Edits to a minibinder against a bacterial DUF3768 protein

The target was a bacterial DUF3768 domain-containing protein, possibly just one domain of it, with this sequence: MESQSDDACLQSTQDRKLRIRELNDALRKGRGQGQLFVTPGVIDLANGALPDIVVMVSEFDEFTEENDPHGEHDFGAFTYRGEKLFWKIDYYDRSLQAGSDDPADDAVTMRVLTIMLAREY

The site spanned a helical face, a glycine-rich loop and an adjoining strand. The starting design was a 65-residue minibinder: MKNIKIYFERKKNFLFLYSEEGLLAIANLESKNILYAVMDEELKKVAEEAFKEGPPDDINFIYYQ

Predicted structure:
Amino acid sequence: MESQSDDACLQSTQDRKLRIRELNDALRKGRGQGQLFVTPGVIDLANGALPDIVVMVSEFDEFTEENDPHGEHDFGAFTYRGEKLFWKIDYYDRSLQAGSDDPADDAVTMRVLTIMLAREY
Amino acid sequence: MKNIKIYFERKKNFLFLYSEEGLLAIANLESKNILYAVMDEELKKVAEEAFKEGPPDDINFIYYQ
């Protein structure tokens, strides 16, 4: 196993993960491309305050090795008014027919951020 | 189709669109690209048109008929 080859492969993998992370963070914070889906359970829980939940998700920063093992910032758990919620980002092609061919490329990817109750997962 | 009152609210990088009955849509503040909209197609079209017009000047609310 050659050190140079391993370093180049690791760097390329880290660069790709960083790009995916940046695109995910941008969507979550309201600056990127994508769609937001909110489950009926979350709509009911919010009881008209859905914007507060969306802002909480945009400000989420509690990534851990357990919940973000790949560093992509594509999932998080949080609590709103005593209820446990999840948010997650999935990568589809632009037609929403299949998974994305390249999640690091917004031109071919539709990111979907879903906010749901933990019990709906 | 009825006349409805609509309101905008800015919060962080988001632009929220409401009617008197509740939230209609969420968009990117700068681009106005819609991130979320209600499933009702008539109300979704209202939201799409409202985001094209945008809030007047620096007011967070507009009346839309």

Nothing was measured in a lab, so every structure and outcome here was a computed prediction. Each candidate was made from the current lead, initially the starting design, and its edits were carried forward only if it improved on that lead.

The first candidate was F14L+L23F. Binder Phe14 lay against target Lys29, Gly30, Val54 and Ser58, and binder Leu23 against target Leu50 and Pro51. Introducing the pair decreased predicted affinity. No reliable bound structure emerged. Losing the ring that bridged loop and helix was a plausible cause, though neither edit was isolated.

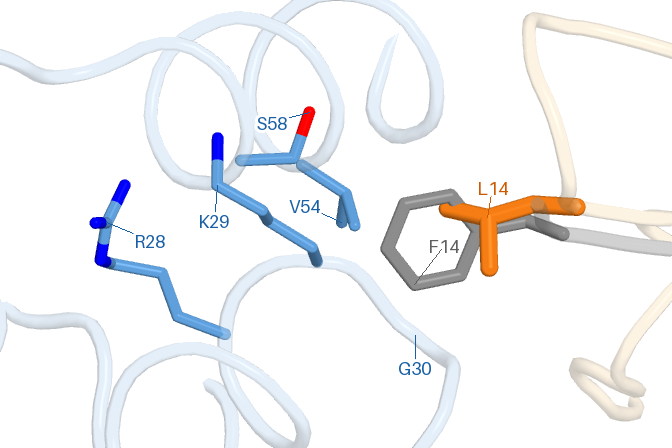
F14L near target Lys29, Gly30, Val54 and Ser58, with the old side chain gray, the new one orange and target residues blue. These views use one predicted model apiece and draw its polar contacts as dashes; the discussion ignores those that don't recur across predictions.

F16W+Y36W enlarged two binder aromatics: Phe16, which touched target Pro51, and Tyr36, which touched target Leu36 and Leu50. Modeling suggested that the binder lost affinity. Its placement became uncertain, perhaps because one or both indoles were too bulky.

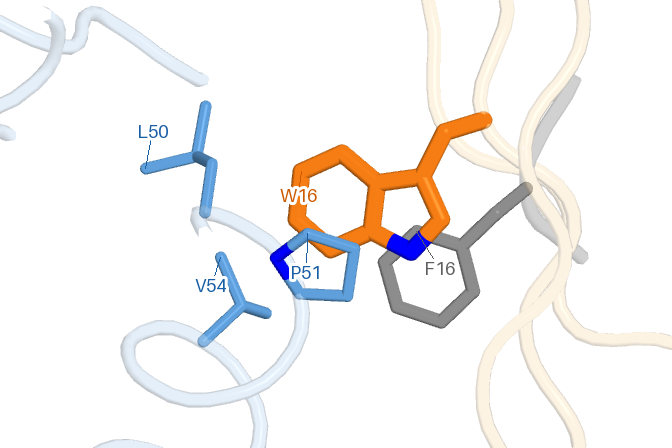
F16W beside target Leu50, Pro51 and Val54.

L35K changed binder Leu35, whose backbone hydrogen-bonded to that of target Leu36. The variant's predicted affinity probably sank below the current lead's. The complex could not be modeled with confidence. Lysine can form the same backbone bond, so the likelier problem was a charge near a hydrophobic part of the target.

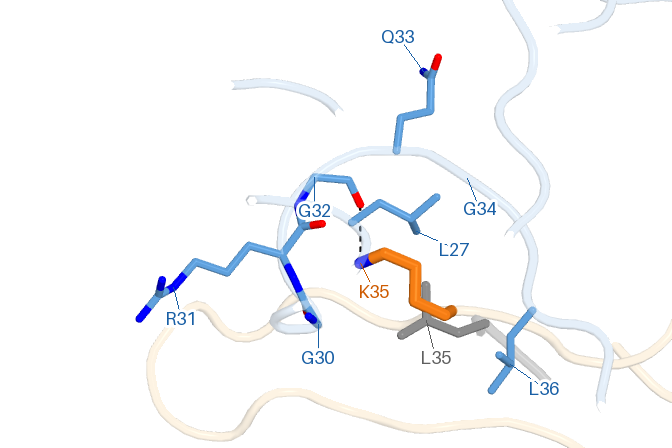
L35K among target Leu27, Gly34 and Leu36.

N13D altered binder Asn13, a loop residue that hydrogen-bonded to the backbone of target Lys29 and touched Gly30 and Arg31. The edit left predicted affinity essentially unchanged. Asp13 formed a salt bridge with target Arg31 but gave up the other contacts, and binder Asn28 lost its bond to the Arg31 backbone. Gains and losses may have canceled.

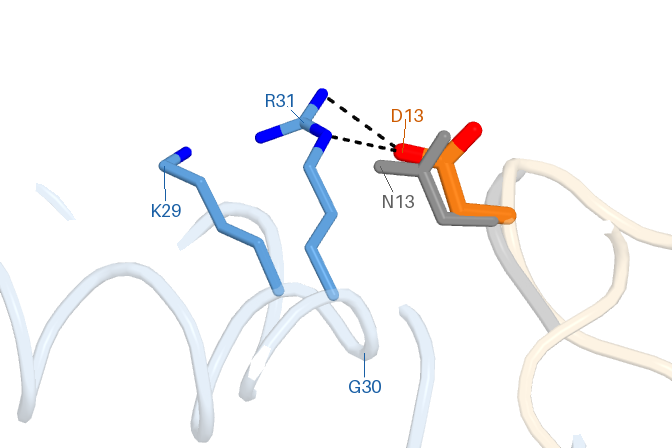
N13D beside target Lys29, Gly30 and Arg31.

N13Y replaced the same asparagine on the target loop with a ring. In the model, the binder retained its affinity. Tyr13 rested against target Gly30 and Arg31 without the bond to Lys29, suggesting that this bond was dispensable.

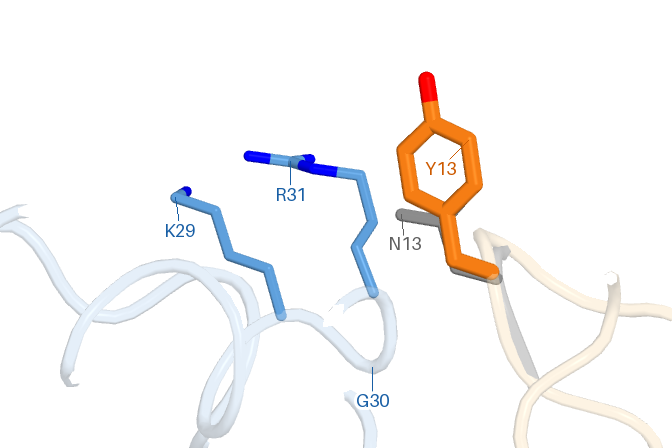
N13Y beside target Lys29, Gly30 and Arg31.

F16W alone enlarged the binder ring on target Pro51. Computed affinity probably fell below that of the current lead. No dependable binding mode was found. This edit was thus unfavorable even without Y36W, possibly because the space beside the proline fitted a phenyl ring better than an indole.

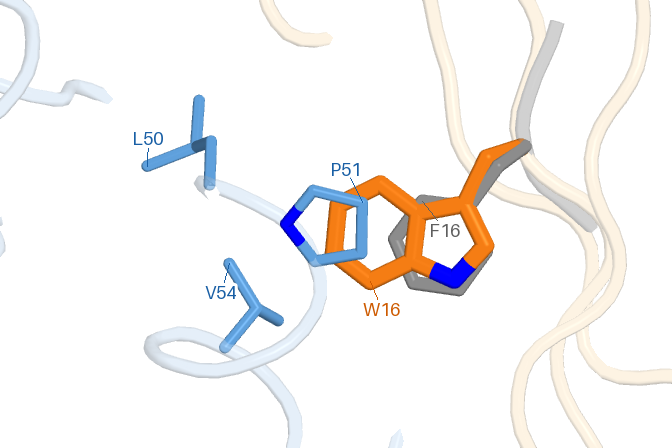
F16W with target Leu50, Pro51 and Val54.

E48K reversed the charge of Glu48, a binder helix residue with no persistent target contact. Introducing it made no appreciable difference to predicted affinity. Lys48 also stayed clear of the target, which likely explained the result.

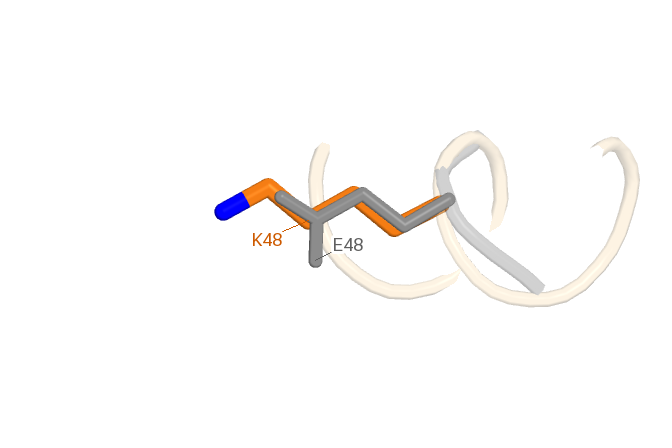
E48K, with no target residue close enough to draw.

F16Q exchanged the binder's ring on target Pro51 for a polar amide. Modeling indicated a loss of affinity, and the binder could not be placed reliably. Together with F16W, this suggested that both size and nonpolar character mattered here, in keeping with the tendency of aromatic rings to stack on proline.

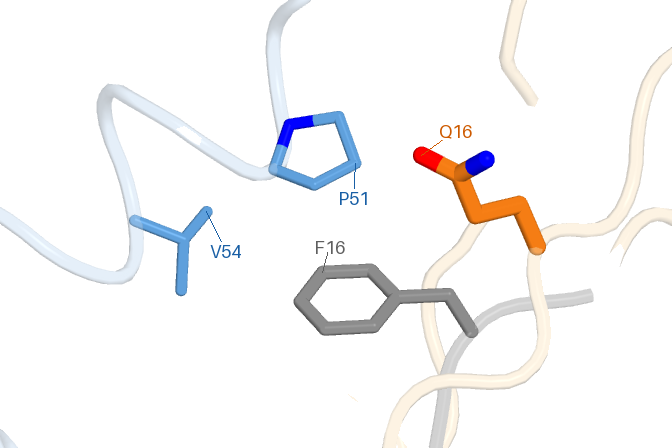
F16Q near target Pro51 and Val54.

K11I+L35Y changed binder Lys11, which formed a salt bridge with target Asp52 and touched Val55, and binder Leu35, the backbone partner of target Leu36. The variant's modeled affinity probably dropped below the current lead's. No trustworthy contacts could be read. The missing charge, the bulky tyrosine or both could have been responsible.

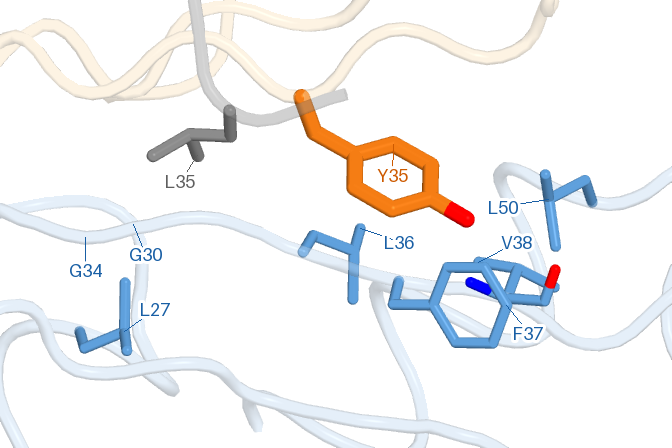
L35Y laid onto the earlier design's pose, near target Leu27, Leu36, Val38 and Leu50.

N13Q+F16D lengthened the binder amide on target Lys29, Gly30 and Arg31 and replaced the ring on target Pro51 with an acid. Together the edits decreased predicted affinity, and the bound arrangement was unresolved. F16D was the stronger suspect, since position 13 had tolerated substitution and position 16 had not.

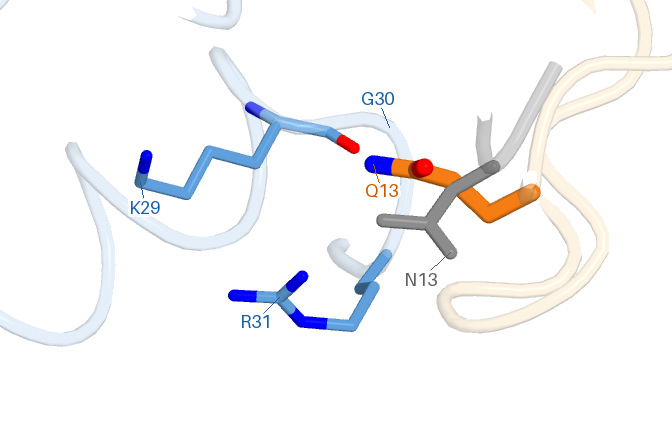
N13Q laid onto the earlier design's pose, near target Lys29, Gly30 and Arg31.

K11L+N28E replaced binder Lys11, on target Asp52 and Val55, and binder Asn28, which hydrogen-bonded to the backbone of target Gly30 and Arg31. Modeling suggested that affinity was retained. Leu11 kept the Val55 contact without the salt bridge, while Glu28 lay along target Gly30, Arg31 and Gly32 and bonded to the Gly32 backbone. Either the salt bridge mattered little or the new loop contacts made up for it.

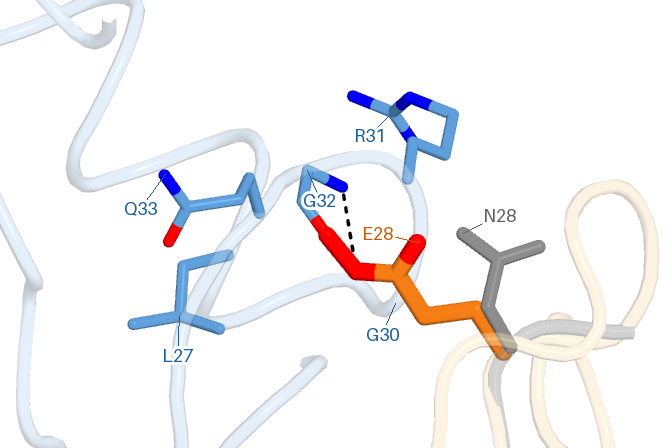
N28E beside target Gly30, Arg31 and Gly32.

L23Y put a ring in place of binder Leu23, on target Leu50 and Pro51. Predicted affinity probably stayed level with the current lead's. Tyr23 kept those partners, while binder Lys11 reached target Pro51 and binder Asn13 left target Gly30. The position apparently had room for an aromatic, which pointed toward F14L as the first candidate's problem without proving it.

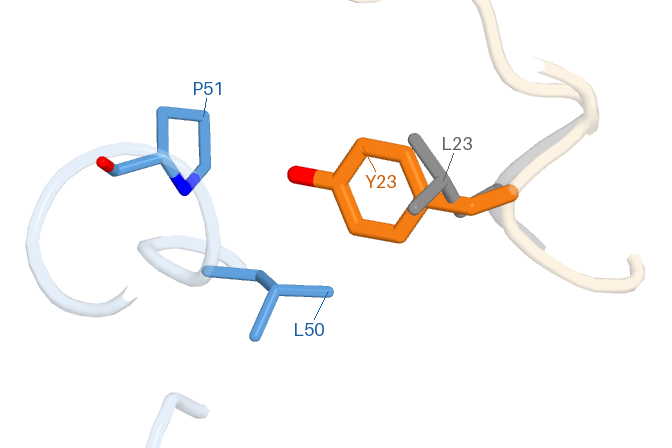
L23Y near target Leu50 and Pro51, with the old binder laid onto the new pose.

F14H+L35S made two binder residues more polar: Phe14, between the target's loop and helix, and Leu35, paired with target Leu36. Introducing them lowered predicted affinity. No convincing complex resulted. Each edit removed hydrophobic surface, and either might have accounted for the loss.

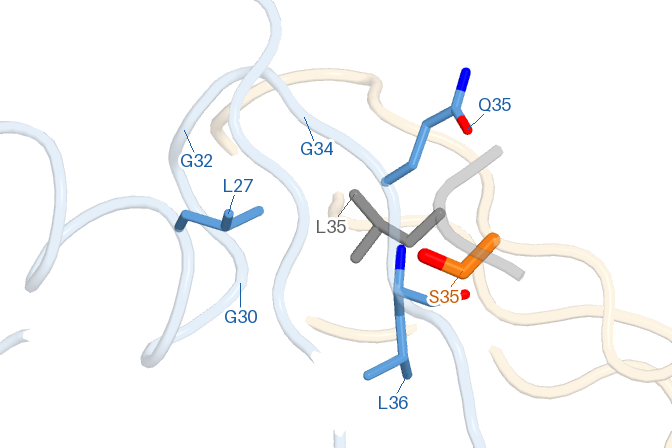
L35S laid onto the earlier design's pose, near target Leu27, Gln35 and Leu36.

Y64F removed the hydroxyl from Tyr64, a loop residue near the binder's C-terminus with no lasting target contact. Modeling suggested that the binder gained affinity, and this candidate became the current lead. Phe64 made no lasting contact either, so the interface contacts did not explain the gain.

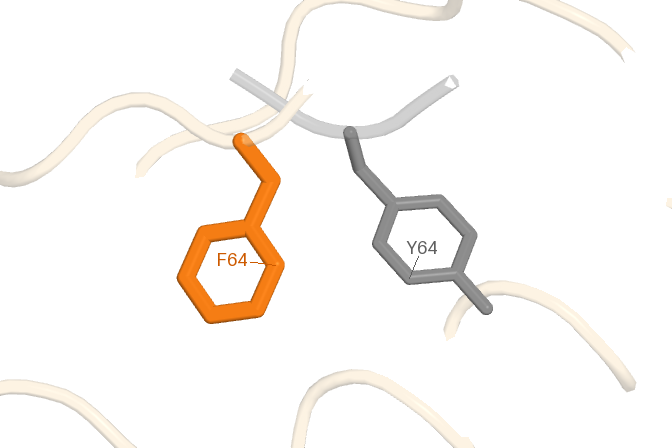
Y64F, with no target residue close enough to draw.

L35M+Y36F changed neighbors on the binder's fourth strand. Leu35 paired with the backbone of target Leu36, and Tyr36 in this lead touched target Leu36, Val38 and Leu50. The variant's predicted affinity probably rose far above the current lead's, and it took over, carrying Y64F with it. The binder shifted so that Met35 nestled against target Leu27, Gln35, Leu36 and Leu113, while the backbone of Phe36 bonded to target Gln35 and took over the pairing with Leu36. Binder Glu9 and Lys11 gained contact with target Pro51, binder Phe14 reached target Val55, and binder Asn13 left the target loop. Flexible, nonpolar methionine may have fitted among the leucines as lysine, tyrosine and serine could not, but neither edit could be credited alone.

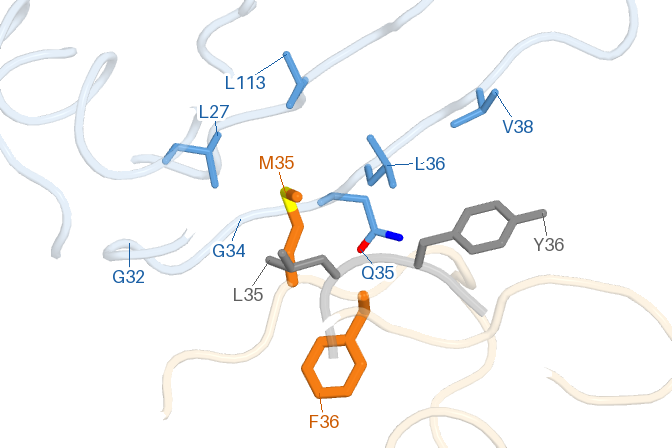
L35M+Y36F among target Leu27, Gln35, Leu36 and Leu113.

I26V+N33S shortened binder Ile26, on target Leu36 and Val54, and binder Asn33, on target Arg31. The pair left predicted affinity about the same. Val26 only grazed Leu36, whereas Ser33 bonded to the Arg31 backbone and touched Arg31 and Gly32. Binder Phe14 picked up target Gly30, and binder Met35 lost target Gln35. Added loop contact may have offset the thinner hydrophobic packing.

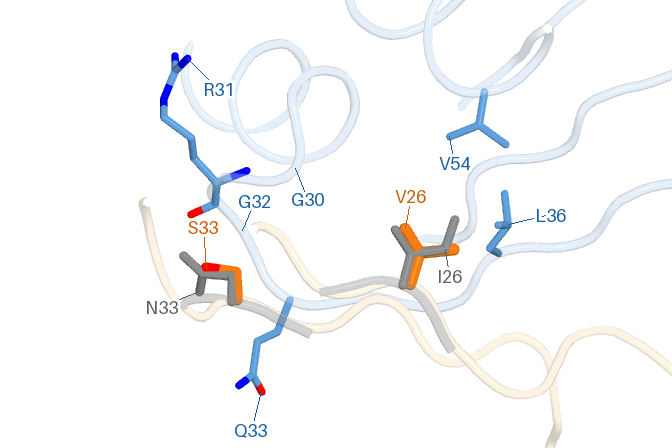
I26V+N33S near target Arg31, Gly32, Leu36 and Val54.

Y18Q+A37K changed binder Tyr18, which brushed target Leu50 and Pro51, and binder Ala37, which sat against target Leu36. Modeling suggested a large loss of affinity. Gln18 only skimmed Pro51, and Lys37 held no stable contact. The binder moved, and its Glu9 and Lys11 left target Pro51, its Phe14 traded target Val55 for Gly30 and Val54, and its Asn28 met target Arg31. A long, charged residue may not have fitted beside Leu36, or Tyr18 may have supported the binding face; the two were not separated.

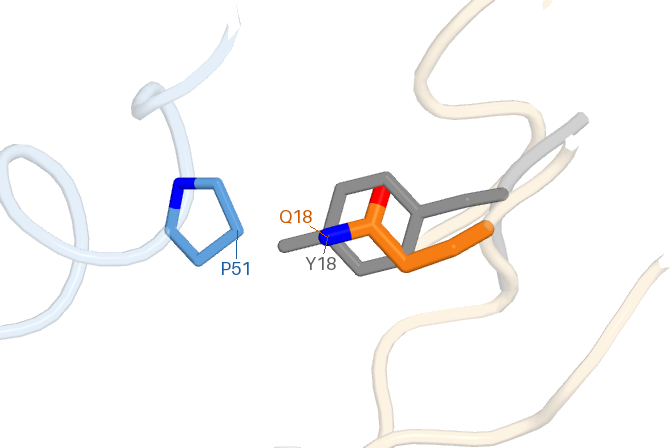
Y18Q near target Pro51, with the old binder laid onto the new pose.

The best design overall was L35M+Y36F+Y64F, with a confidently modeled interface and predicted affinity far above the start: MKNIKIYFERKKNFLFLYSEEGLLAIANLESKNIMFAVMDEELKKVAEEAFKEGPPDDINFIYFQ

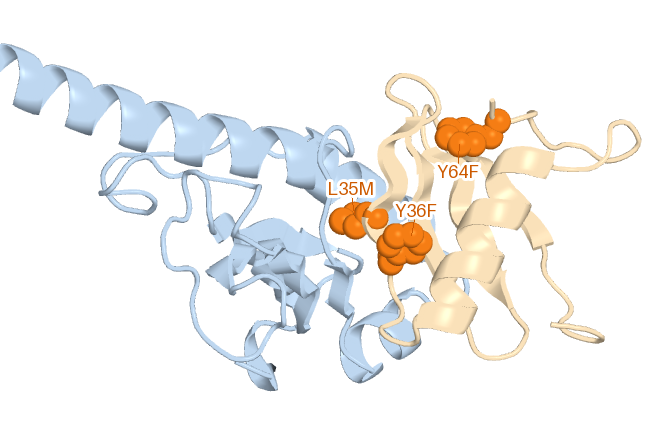
The final complex, with the target pale blue, the binder pale orange and the side chains changed by L35M+Y36F+Y64F as orange spheres.

The predictions favored a binder strand paired with the target at Gln35 and Leu36, with Met35 reaching toward target Leu27 and Leu113 and Phe36 supplying the backbone bonds. Those two residues were supported as a pair. On the target helix, the predictions favored phenylalanine at binder position 16, against Pro51 and Val54, and probably at position 14, against Val55 and Ser58. Binder Phe64 helped for no evident reason.

Elsewhere the binder had more freedom in the leads where it was tested. Position 13 accepted aspartate or tyrosine, position 23 accepted tyrosine, and K11L+N28E and I26V+N33S were tolerated, though new polar bonds to the target loop brought no net predicted gain. The clearest things to avoid were tryptophan or a polar residue at binder position 16 and lysine at 35. On the weaker evidence of paired edits, the predictions also disfavored leucine or histidine at 14, serine or tyrosine at 35, and especially the combination Y18Q+A37K.